The target is the Appr-1-p processing protein from Actinomycetes.

Target sequence: MGEITYVRGDATVPSVKGVKVIAHVCNDIGGWGKGFVLALSRRWPEPEAAYRAWHRERASNDFGLGALQLVQVEPYVWVANMIGQRGVRTGSKGVPVRYEAIDAALARLAGPARELHASVHMPRIGCGLAGGKWSRVEPLVSERLVRRGVAVTVYDHGEG

Starting minibinder sequence: MSDEELLARIERVVRERGLGEQFRRYKRDYEDIVSGRRLLRLLRRTGQVNPRFAELFEVMREVLEANP

In silico complex, binder last:
């Protein structure tokens, strides 16, 4: 049974070979303007474009807390847009992070990741601008991915 | 045939089709031929390939099927 691997580095540039999924948390209001998503957009236009279309057409699709969208950006690389936060600002319902939504999205990711034989690469999801605690997210990642046989690497920011 | 020889054959064909840039991205992440065949079979079975890469995967599949 494996463990989460922690490295310093850029989660948008995993160095391991093979199929890779870069996973991150999106809001539920169609925003793509701050945080990790900007690093994704500097590399690939597809994750932002797919996310915006997903939200725009939400009356007829599954966009919402806990949902997952996989977007192939390179022959061996996918980005997982996971709807894991409500809004983008702290408000009457507290900080944006929604742990149940992150749990649901991670649960949905496990099957596709196993089918692809992919390793999963992520920042400390839900913990930056979303206001979450890694102590609350880490058990979800362990349970839904690592214990399901999916290797996970978590990337802590290096120098900007 | 070694993995290196098979990859070189794929490279020649993809370059002839104008897919060299996409193939460089493929090679950057390439692990081994077994995993490459597995990915190709999965994408064909599910039909879940980004259209931008569809021709690359089709060419690679053709070469790999000719050299099982």
């Amino acid at each position: 049974m494996g463990e989460i691997t922690y490295v310093r580095g850029d989660a948008t540039v995993p160095s391991v070979k093979g199929v890779k999924v870069i996973a991150h948390v999106c809001n539920d209001i169609g925003g793509w303007g701050k945080g990790f998503v900007l690093a994704l957009s500097r590399r690939w236009p597809e994750p932002e474009a797919a996310y915006r279309a997903w939200h725009r057409e939400r009356a007829s699709n599954d966009f919402g807390l806990g949902a997952l969208q996989l977007v192939q950006v390179e022959p061996y690389v996918w980005v997982a847009n996971m709807i894991g936060q409500r809004g983008v600002r702290t408000g009457s319902k507290g900080v944006p992070v929604r742990y149940e939504a992150i749990d649901a999205a991670l649960a949905r990711l496990a099957g596709p990741a196993r089918e692809l034989h992919a390793s999963v690469h992520m920042p400390r999801i839900g913990c930056g601008l979303a206001g979450g605690k890694w102590s609350r997210v880490e058990p979800l990642v362990s349970e839904r991915l690592v214990r399901r046989g999916v290797a996970v690497t978590v990337y802590d920011h290096g120098e900007g | 045939m070694s993995d290196e020889e098979l990859l070189a054959r794929i490279e020649r064909v993809v370059r002839e089709r104008g897919l060299g840039e996409q193939f460089r991205r493929y090679k950057r992440d390439y692990e081994d031929i077994v995993s490459g065949r597995r990915l190709l079979r999965l994408l064909r079975r599910t039909g879940q390939v980004n259209p931008r890469f569809a021709e690359l995967f089709e060419v690679m599949r053709e070469v790999l099927e000719a050299n099982p």

All structures and binding changes described here are computed predictions, not measurements.

With the Arg25Ala replacement in the binder, binding is expected to decrease sharply relative to the starting design, which serves as the initial baseline. Arg25, in the binder's second helix, lies against target Glu74 and Pro75 and forms a salt bridge with Glu74. Alanine cannot supply that charge pair, which may be why the mutant has no reliably modelled pose. Arg25 is retained.

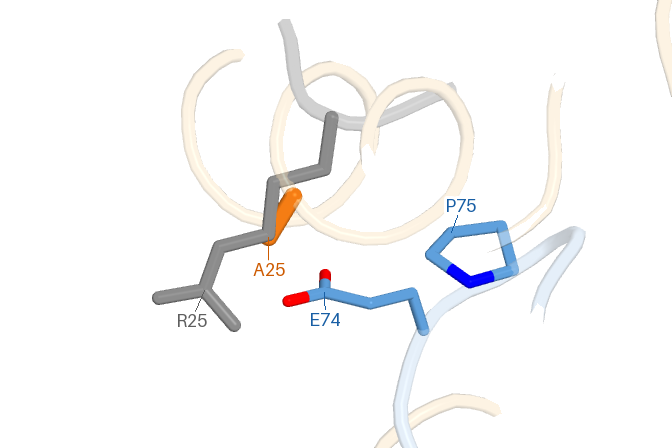
Arg25Ala beside target Glu74 and Pro75, with the old side chain in gray, the new one in orange and target residues in blue. Each close-up shows one of several predicted models, with close polar atoms joined by dashes; the text counts only contacts that most of the models share.

By the model's reckoning, the mutant combining Ile33Ser, Gly47Ala, Phe53Tyr and Met60Ala is a much weaker binder than the baseline. Of the four original residues, only Phe53 in the fourth helix touches the target consistently, covering target Gln72, Val73, Glu74 and Pro75. The mutant's placement is uncertain, and the loss cannot be assigned to one replacement from this set alone. None is kept.

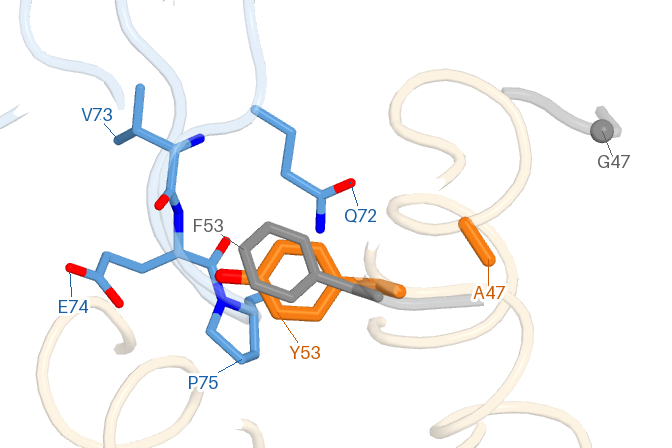
Phe53Tyr and Gly47Ala, shown with target Gln72, Val73, Glu74 and Pro75.

Predicted binding by the Gly36Ala mutant surpasses that of the baseline. Position 36, in the binder's third helix, only grazes target Tyr76 with either residue, and binder Leu43 loses its packing against target Trp78, so the contacts do not explain the gain. Alanine favors helices more than glycine does and may steady this segment. Gly36Ala joins the baseline.

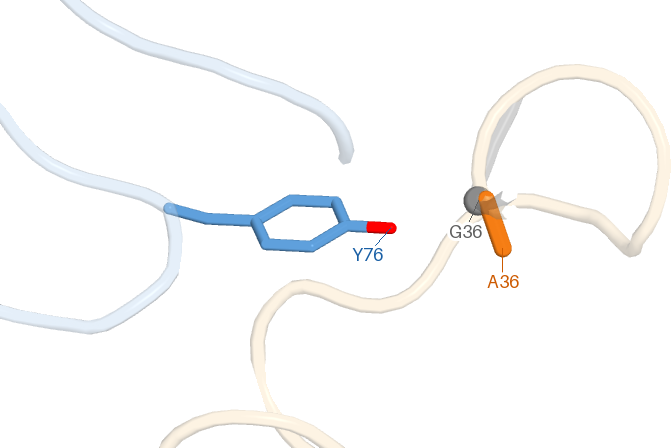
Gly36Ala beside target Tyr76.

Relative to this baseline, Gln48Ile is predicted to make the design a far poorer binder. Gln48 sits in the binder loop between the third and fourth helices and has no persistent target contact. The mutant cannot be placed on the target with confidence, for reasons the contacts do not reveal, and Gln48 stays.

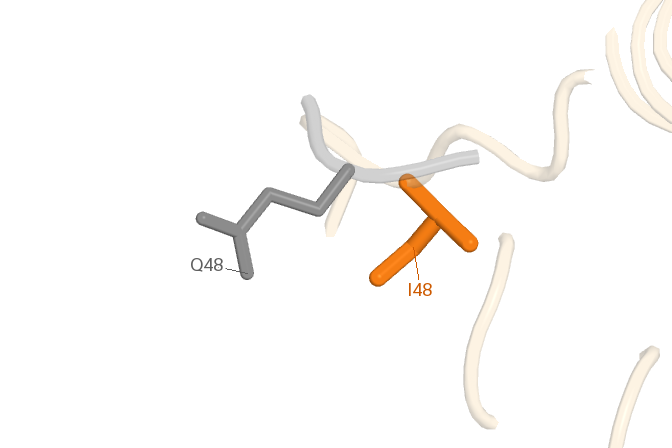
Gln48Ile, with no target residue near enough to be drawn.

Once Asp29Tyr is introduced, binding is expected to fall well below the baseline. Asp29, in the binder's second helix, forms a salt bridge with target Lys20, rests on target Tyr76 and shares a backbone hydrogen bond with target Gly18. Tyrosine keeps the backbone bond and packs against target Ser15, Lys20 and Tyr76, but the salt bridge disappears, as does one between binder Arg28 and target Glu74. Added packing seems a poor substitute for these charge pairs, and the mutant is dropped.

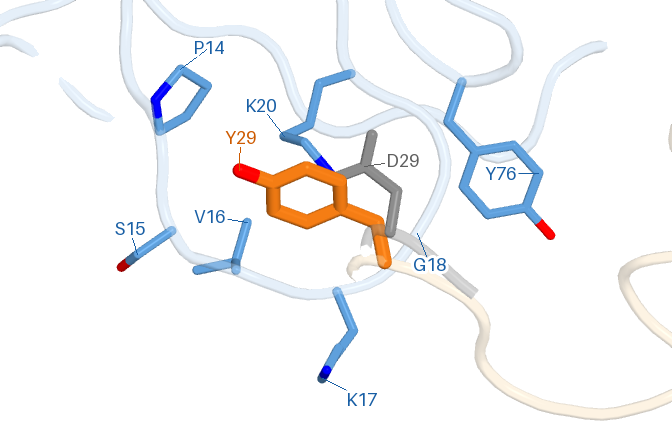
Asp29Tyr among target Ser15, Gly18, Lys20 and Tyr76.

The model rates Asp29Leu a much weaker binder than the baseline. Leucine is close to aspartate in size and removes a possible repulsion with nearby target Glu74, but it cannot pair with target Lys20, and no dependable pose emerges. Together with the tyrosine result, this suggests that the charge matters, and Asp29 remains.

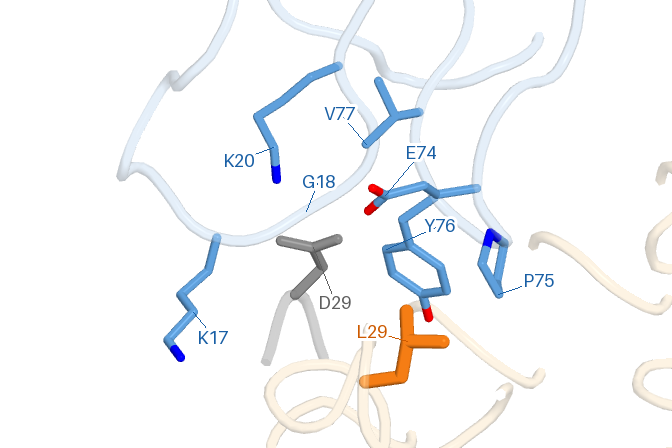
Asp29Leu near target Gly18, Lys20, Glu74 and Tyr76.

Computed binding by the mutant carrying Glu31Leu, Leu43Ser, Val49Met and Phe53Tyr trails the baseline by a wide margin. Beforehand, binder Glu31 leans on target Lys17, binder Leu43 and Val49 brush target Trp78 and Gln72 respectively, and binder Phe53 spans target Gln72 to Pro75. The new contacts cannot be read because the pose is uncertain. All four replacements are discarded.

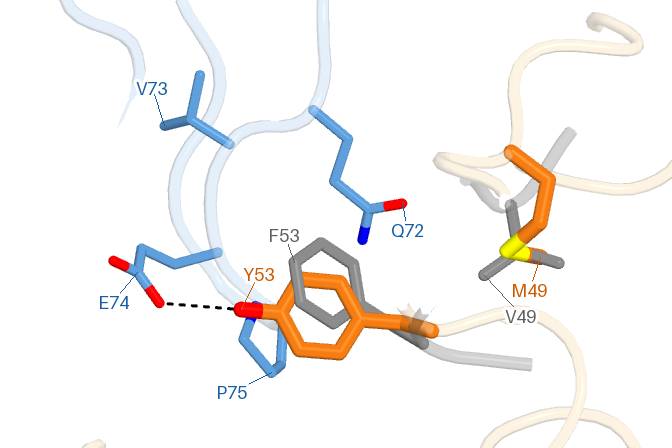
Phe53Tyr and Val49Met, shown with target Gln72 through Pro75.

On its own, Phe53Tyr is predicted to make the design a far poorer binder than the baseline. It adds only a hydroxyl to the ring covering target Gln72 to Pro75, yet the complex loses its well-defined arrangement. This replacement could therefore suffice to explain both earlier losses that included it, although its companions are not shown to be harmless. Phe53 is retained.

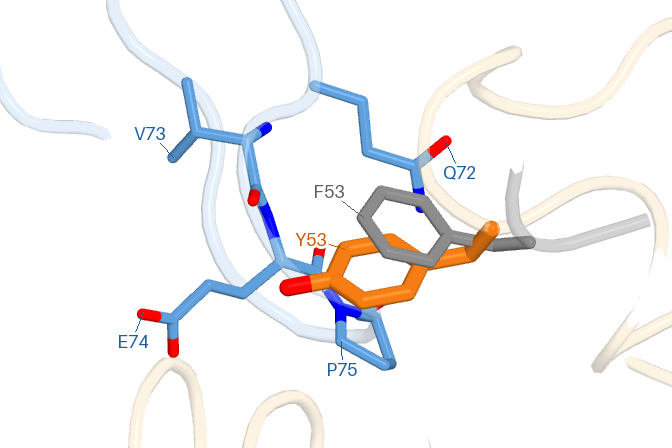
Phe53Tyr beside target Gln72, Val73, Glu74 and Pro75.

When Arg25Ala, Tyr30Phe, Leu42Tyr and Leu43Ile are combined, binding is expected to increase over the baseline. In the binder's third helix, Leu42 contacts target Glu115 and Leu116, whereas the larger Tyr42 also reaches target Trp78 and Pro112. Binder Arg38 gains packing against target Glu115 and Leu116, and binder Gln48 against target Trp78. Binder Ala25 gives up the salt bridge to target Glu74 and sits against target Pro75, while binder positions 30 and 43 make only glancing contacts before and after.

Broader coverage of the largely nonpolar patch around target Trp78 plausibly drives the gain and may offset Arg25Ala, which is harmful alone in the starting design, but no mutant isolates the cause. All four replacements enter the baseline.

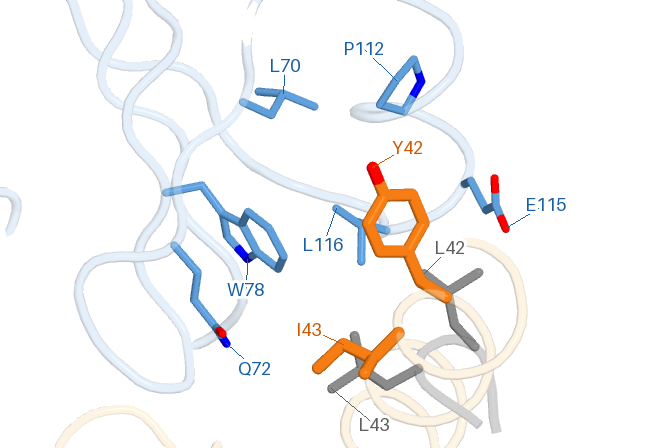
Leu42Tyr and Leu43Ile with target Gln72, Trp78, Pro112, Glu115 and Leu116.

Applied to the updated baseline, Gln48Ile gives a weaker binder by the model's estimate. Both side chains rest against target Trp78, but other contacts shift: binder Phe53 loses target Gln72 and Val73, while binder Leu39, Asn50 and Phe57 gain packing. Since isoleucine is unfavorable in both backgrounds, its branched, nonpolar side chain may suit this loop poorly. Gln48 stays.

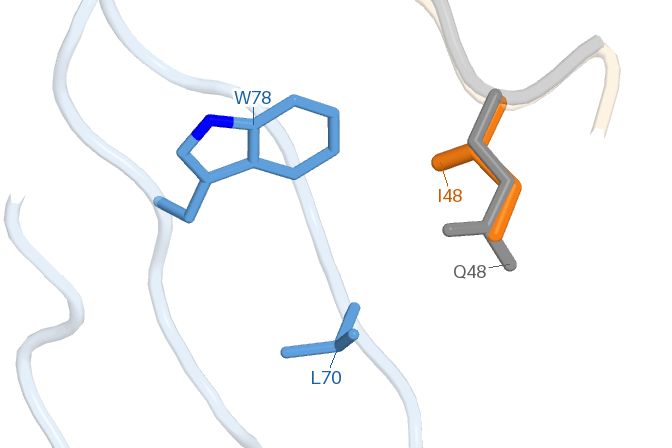
Gln48Ile beside target Leu70 and Trp78.

Predicted binding by the Phe53Tyr mutant in this background resembles that of the baseline. Tyrosine holds on to target Glu74 and Pro75 but releases Gln72 and Val73, and binder Phe57 picks up the Gln72 contact. Binder Arg52 loses its salt bridge to target Glu46, and binder Leu56 leaves target Pro75. The broader interface may now absorb a replacement that is damaging in the earlier design. With no gain, it is not adopted.

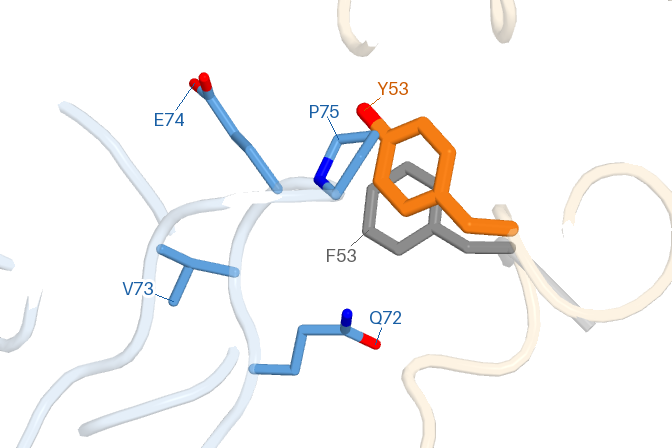
Phe53Tyr alongside target Gln72 through Pro75.

Together, Arg28Leu, Leu39Met, Tyr42Asp and Leu56Met are predicted to make the design a much poorer binder than the baseline. Binder Asp42 keeps target Leu116 and hydrogen-bonds to target His117, but lacks the tyrosine's contacts with target Trp78, Pro112 and Glu115. Binder Leu28 preserves a backbone hydrogen bond to target Lys17 while forfeiting the salt bridge to target Glu74. The methionines largely reproduce the leucine contacts, so positions 42 and 28 are the likelier causes, though neither is isolated. The set is rejected.

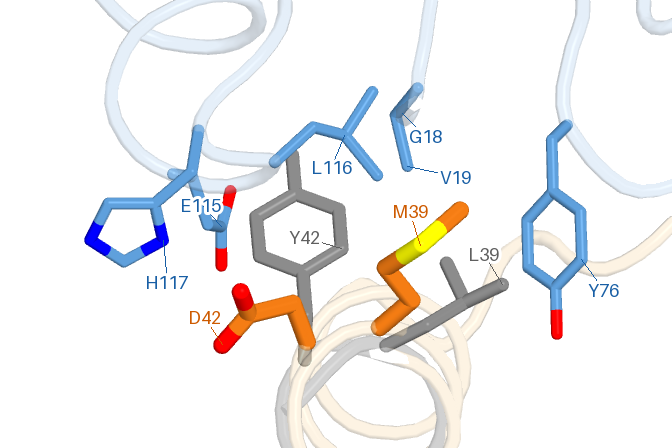
Tyr42Asp and Leu39Met with target Val19, Tyr76, Glu115, Leu116 and His117.

With Val14Ala, binding is expected to stay level with the baseline. The position lies in the binder's first helix, where neither valine nor alanine makes lasting contact with the target, consistent with a neutral result. Val14 is left in place.

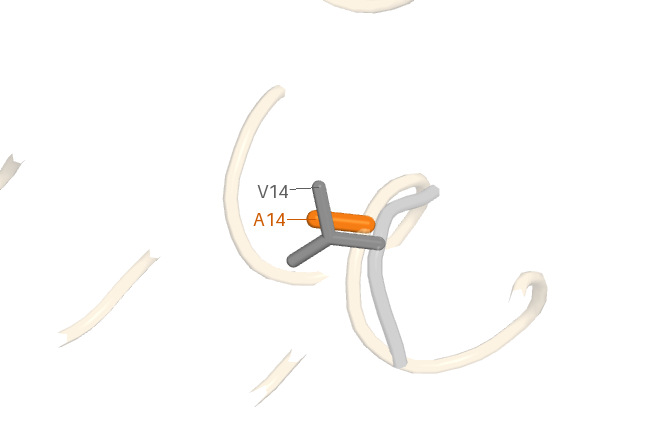
Val14Ala, with no target residue within drawing range.

In the model's assessment, Leu39Asn is about as good a binder as the baseline. Leu39, in the binder's third helix, nestles against target Val19 and Tyr76. Asparagine keeps the Tyr76 contact and hydrogen-bonds to target Trp78 and the backbone of target Pro75, while several contacts around the binder's second helix rearrange. The new polar bonds appear to balance the lost packing, and the baseline keeps leucine.

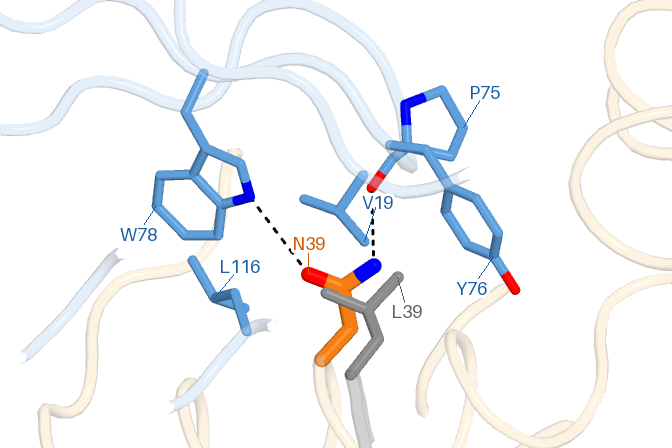
Leu39Asn among target Val19, Pro75, Tyr76 and Trp78.

Modelled binding by the Leu39Phe mutant falls short of the baseline. The ring adds target Trp78 and Leu116 to the leucine's contacts, but binder Tyr42 loses target Trp78 and binder Arg38 loses target Glu115 and Leu116. Phenylalanine seems to take surface from its neighbors, so its own extra contacts bring no net benefit. It is not carried forward.

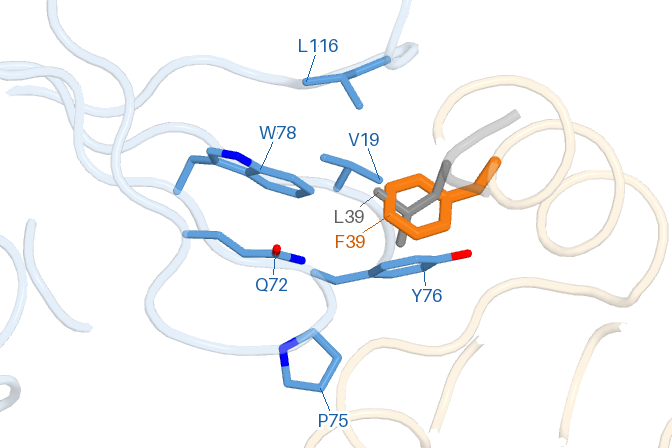
Leu39Phe among target Val19, Tyr76, Trp78 and Leu116.

Relative to the baseline, Glu31Gln, Ala36Ile, Val49His and Phe57Gly jointly yield a far poorer predicted binder. The design docks differently, with its His49 moving from the fringe of target Gln72 to the target Trp78, Pro112, Glu115 and Leu116 patch that binder Tyr42 covers in the baseline. Binder position 31 loses target Lys17 and Gly18, position 36 its light touch on target Tyr76, and position 57 target Pro75. No single replacement can be blamed, and none is kept.

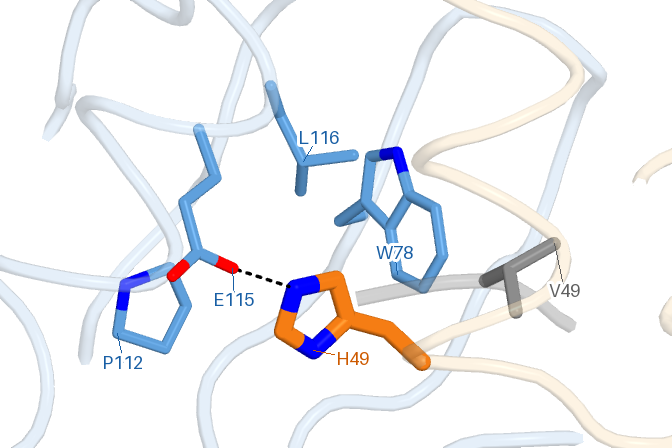
Val49His with target Trp78, Pro112, Glu115 and Leu116.

Once Asp29His, Glu31Ala, Ile43Pro and Phe53Ser are introduced, binding is expected to drop steeply from the baseline. The set removes the binder's acidic partner for target Lys20, shortens a side chain lying on target Lys17 and Gly18, puts proline into the third helix and deletes the ring over target Gln72 to Pro75. Any of these could contribute, and the pose is too uncertain to distinguish them. The baseline is unchanged.

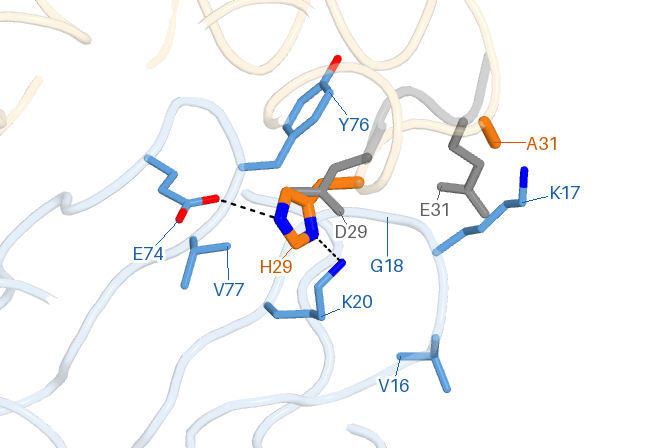
Asp29His and Glu31Ala near target Lys17, Gly18, Lys20 and Tyr76.

The model judges Asp29Phe a weaker binder than the baseline. Phenylalanine preserves the backbone hydrogen bond to target Gly18 and lies against target Ser15, Lys17, Lys20 and Tyr76. As with tyrosine, the salt bridge to target Lys20 is lost, along with that between binder Arg28 and target Glu74. This again points to a preference for charge over bulk, and Asp29 remains.

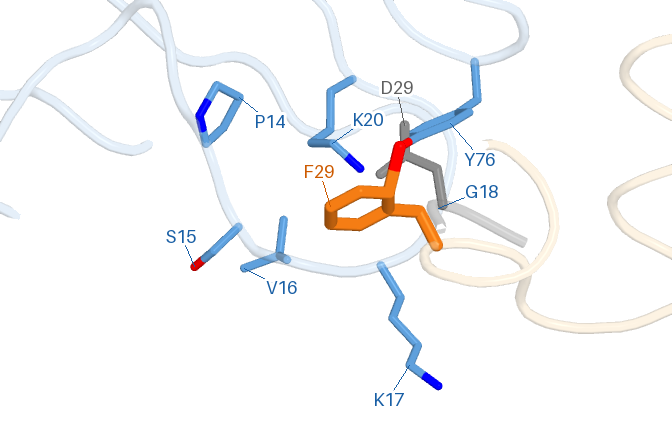
Asp29Phe among target Ser15, Lys17, Gly18, Lys20 and Tyr76.

Predicted binding by the Phe30Val mutant lags behind the baseline. Phe30, in the loop after the binder's second helix, only skims target Lys17 and Tyr76. Valine packs against target Gly18 and Tyr76, and binder Glu31 gains a salt bridge to target Lys17. However, binder Ala25 leaves target Pro75 and binder Arg28 loses its salt bridge to target Glu74, which may outweigh those gains. Phe30 is retained.

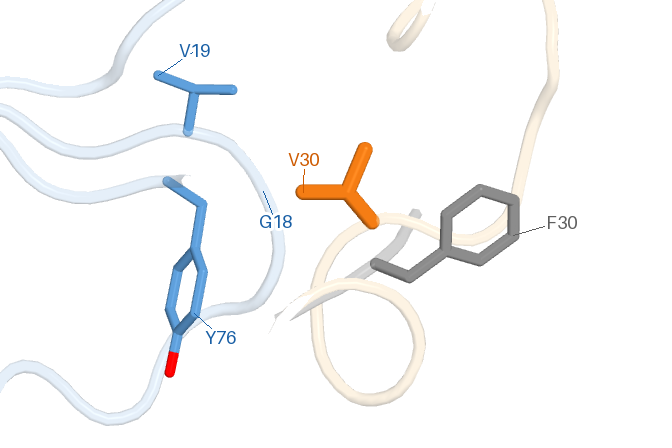
Phe30Val beside target Gly18, Val19 and Tyr76.

The best design overall carries Arg25Ala, Tyr30Phe, Gly36Ala, Leu42Tyr and Leu43Ile. It is predicted to bind far better than the starting design, with a confidently modelled interface.

Final sequence: MSDEELLARIERVVRERGLGEQFRAYKRDFEDIVSARRLLRYIRRTGQVNPRFAELFEVMREVLEANP

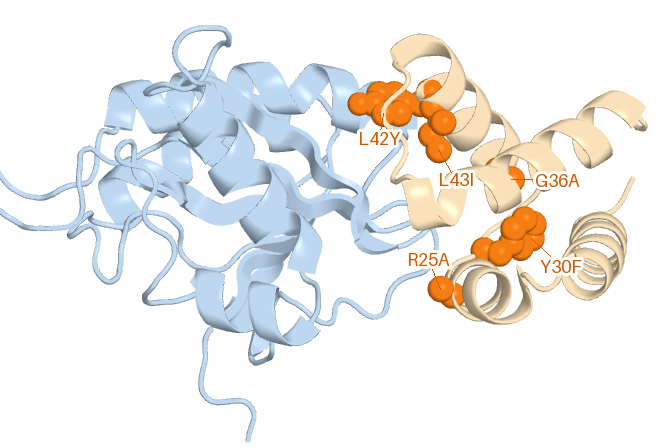
The final complex, with the target in pale blue, the binder in pale orange and side chains that differ from the start as orange spheres.

For this target, the predictions favor a binder that covers two largely nonpolar areas and flanks them with charge pairs. The stretch from target Gln72 to Tyr76 takes aromatic and aliphatic side chains, supplied by binder Tyr26, Phe53, Leu56 and Phe57, with phenylalanine safer than tyrosine at 53. The patch formed by target Trp78, Pro112, Glu115 and Leu116 appears to suit a large aromatic such as binder Tyr42, although that evidence comes from combined replacements. Nearby, binder position 39 accepts a medium-sized leucine or asparagine, and position 36 favors alanine over glycine.

The best-supported polar preference is aspartate at binder position 29, facing target Lys20. The final model also pairs binder Arg28, Arg45 and Arg52 with target Glu74, Glu115 and Glu46 respectively, and hydrogen-bonds binder Asn50 to target Gln72 and Glu46, though none of these is tested alone. The predictions disfavor uncharged bulk at binder position 29, valine at 30, phenylalanine at 39 and isoleucine at 48, and they tolerate the loss of Arg25 only alongside other replacements. More generally, they favor new contacts that leave the neighboring ones intact.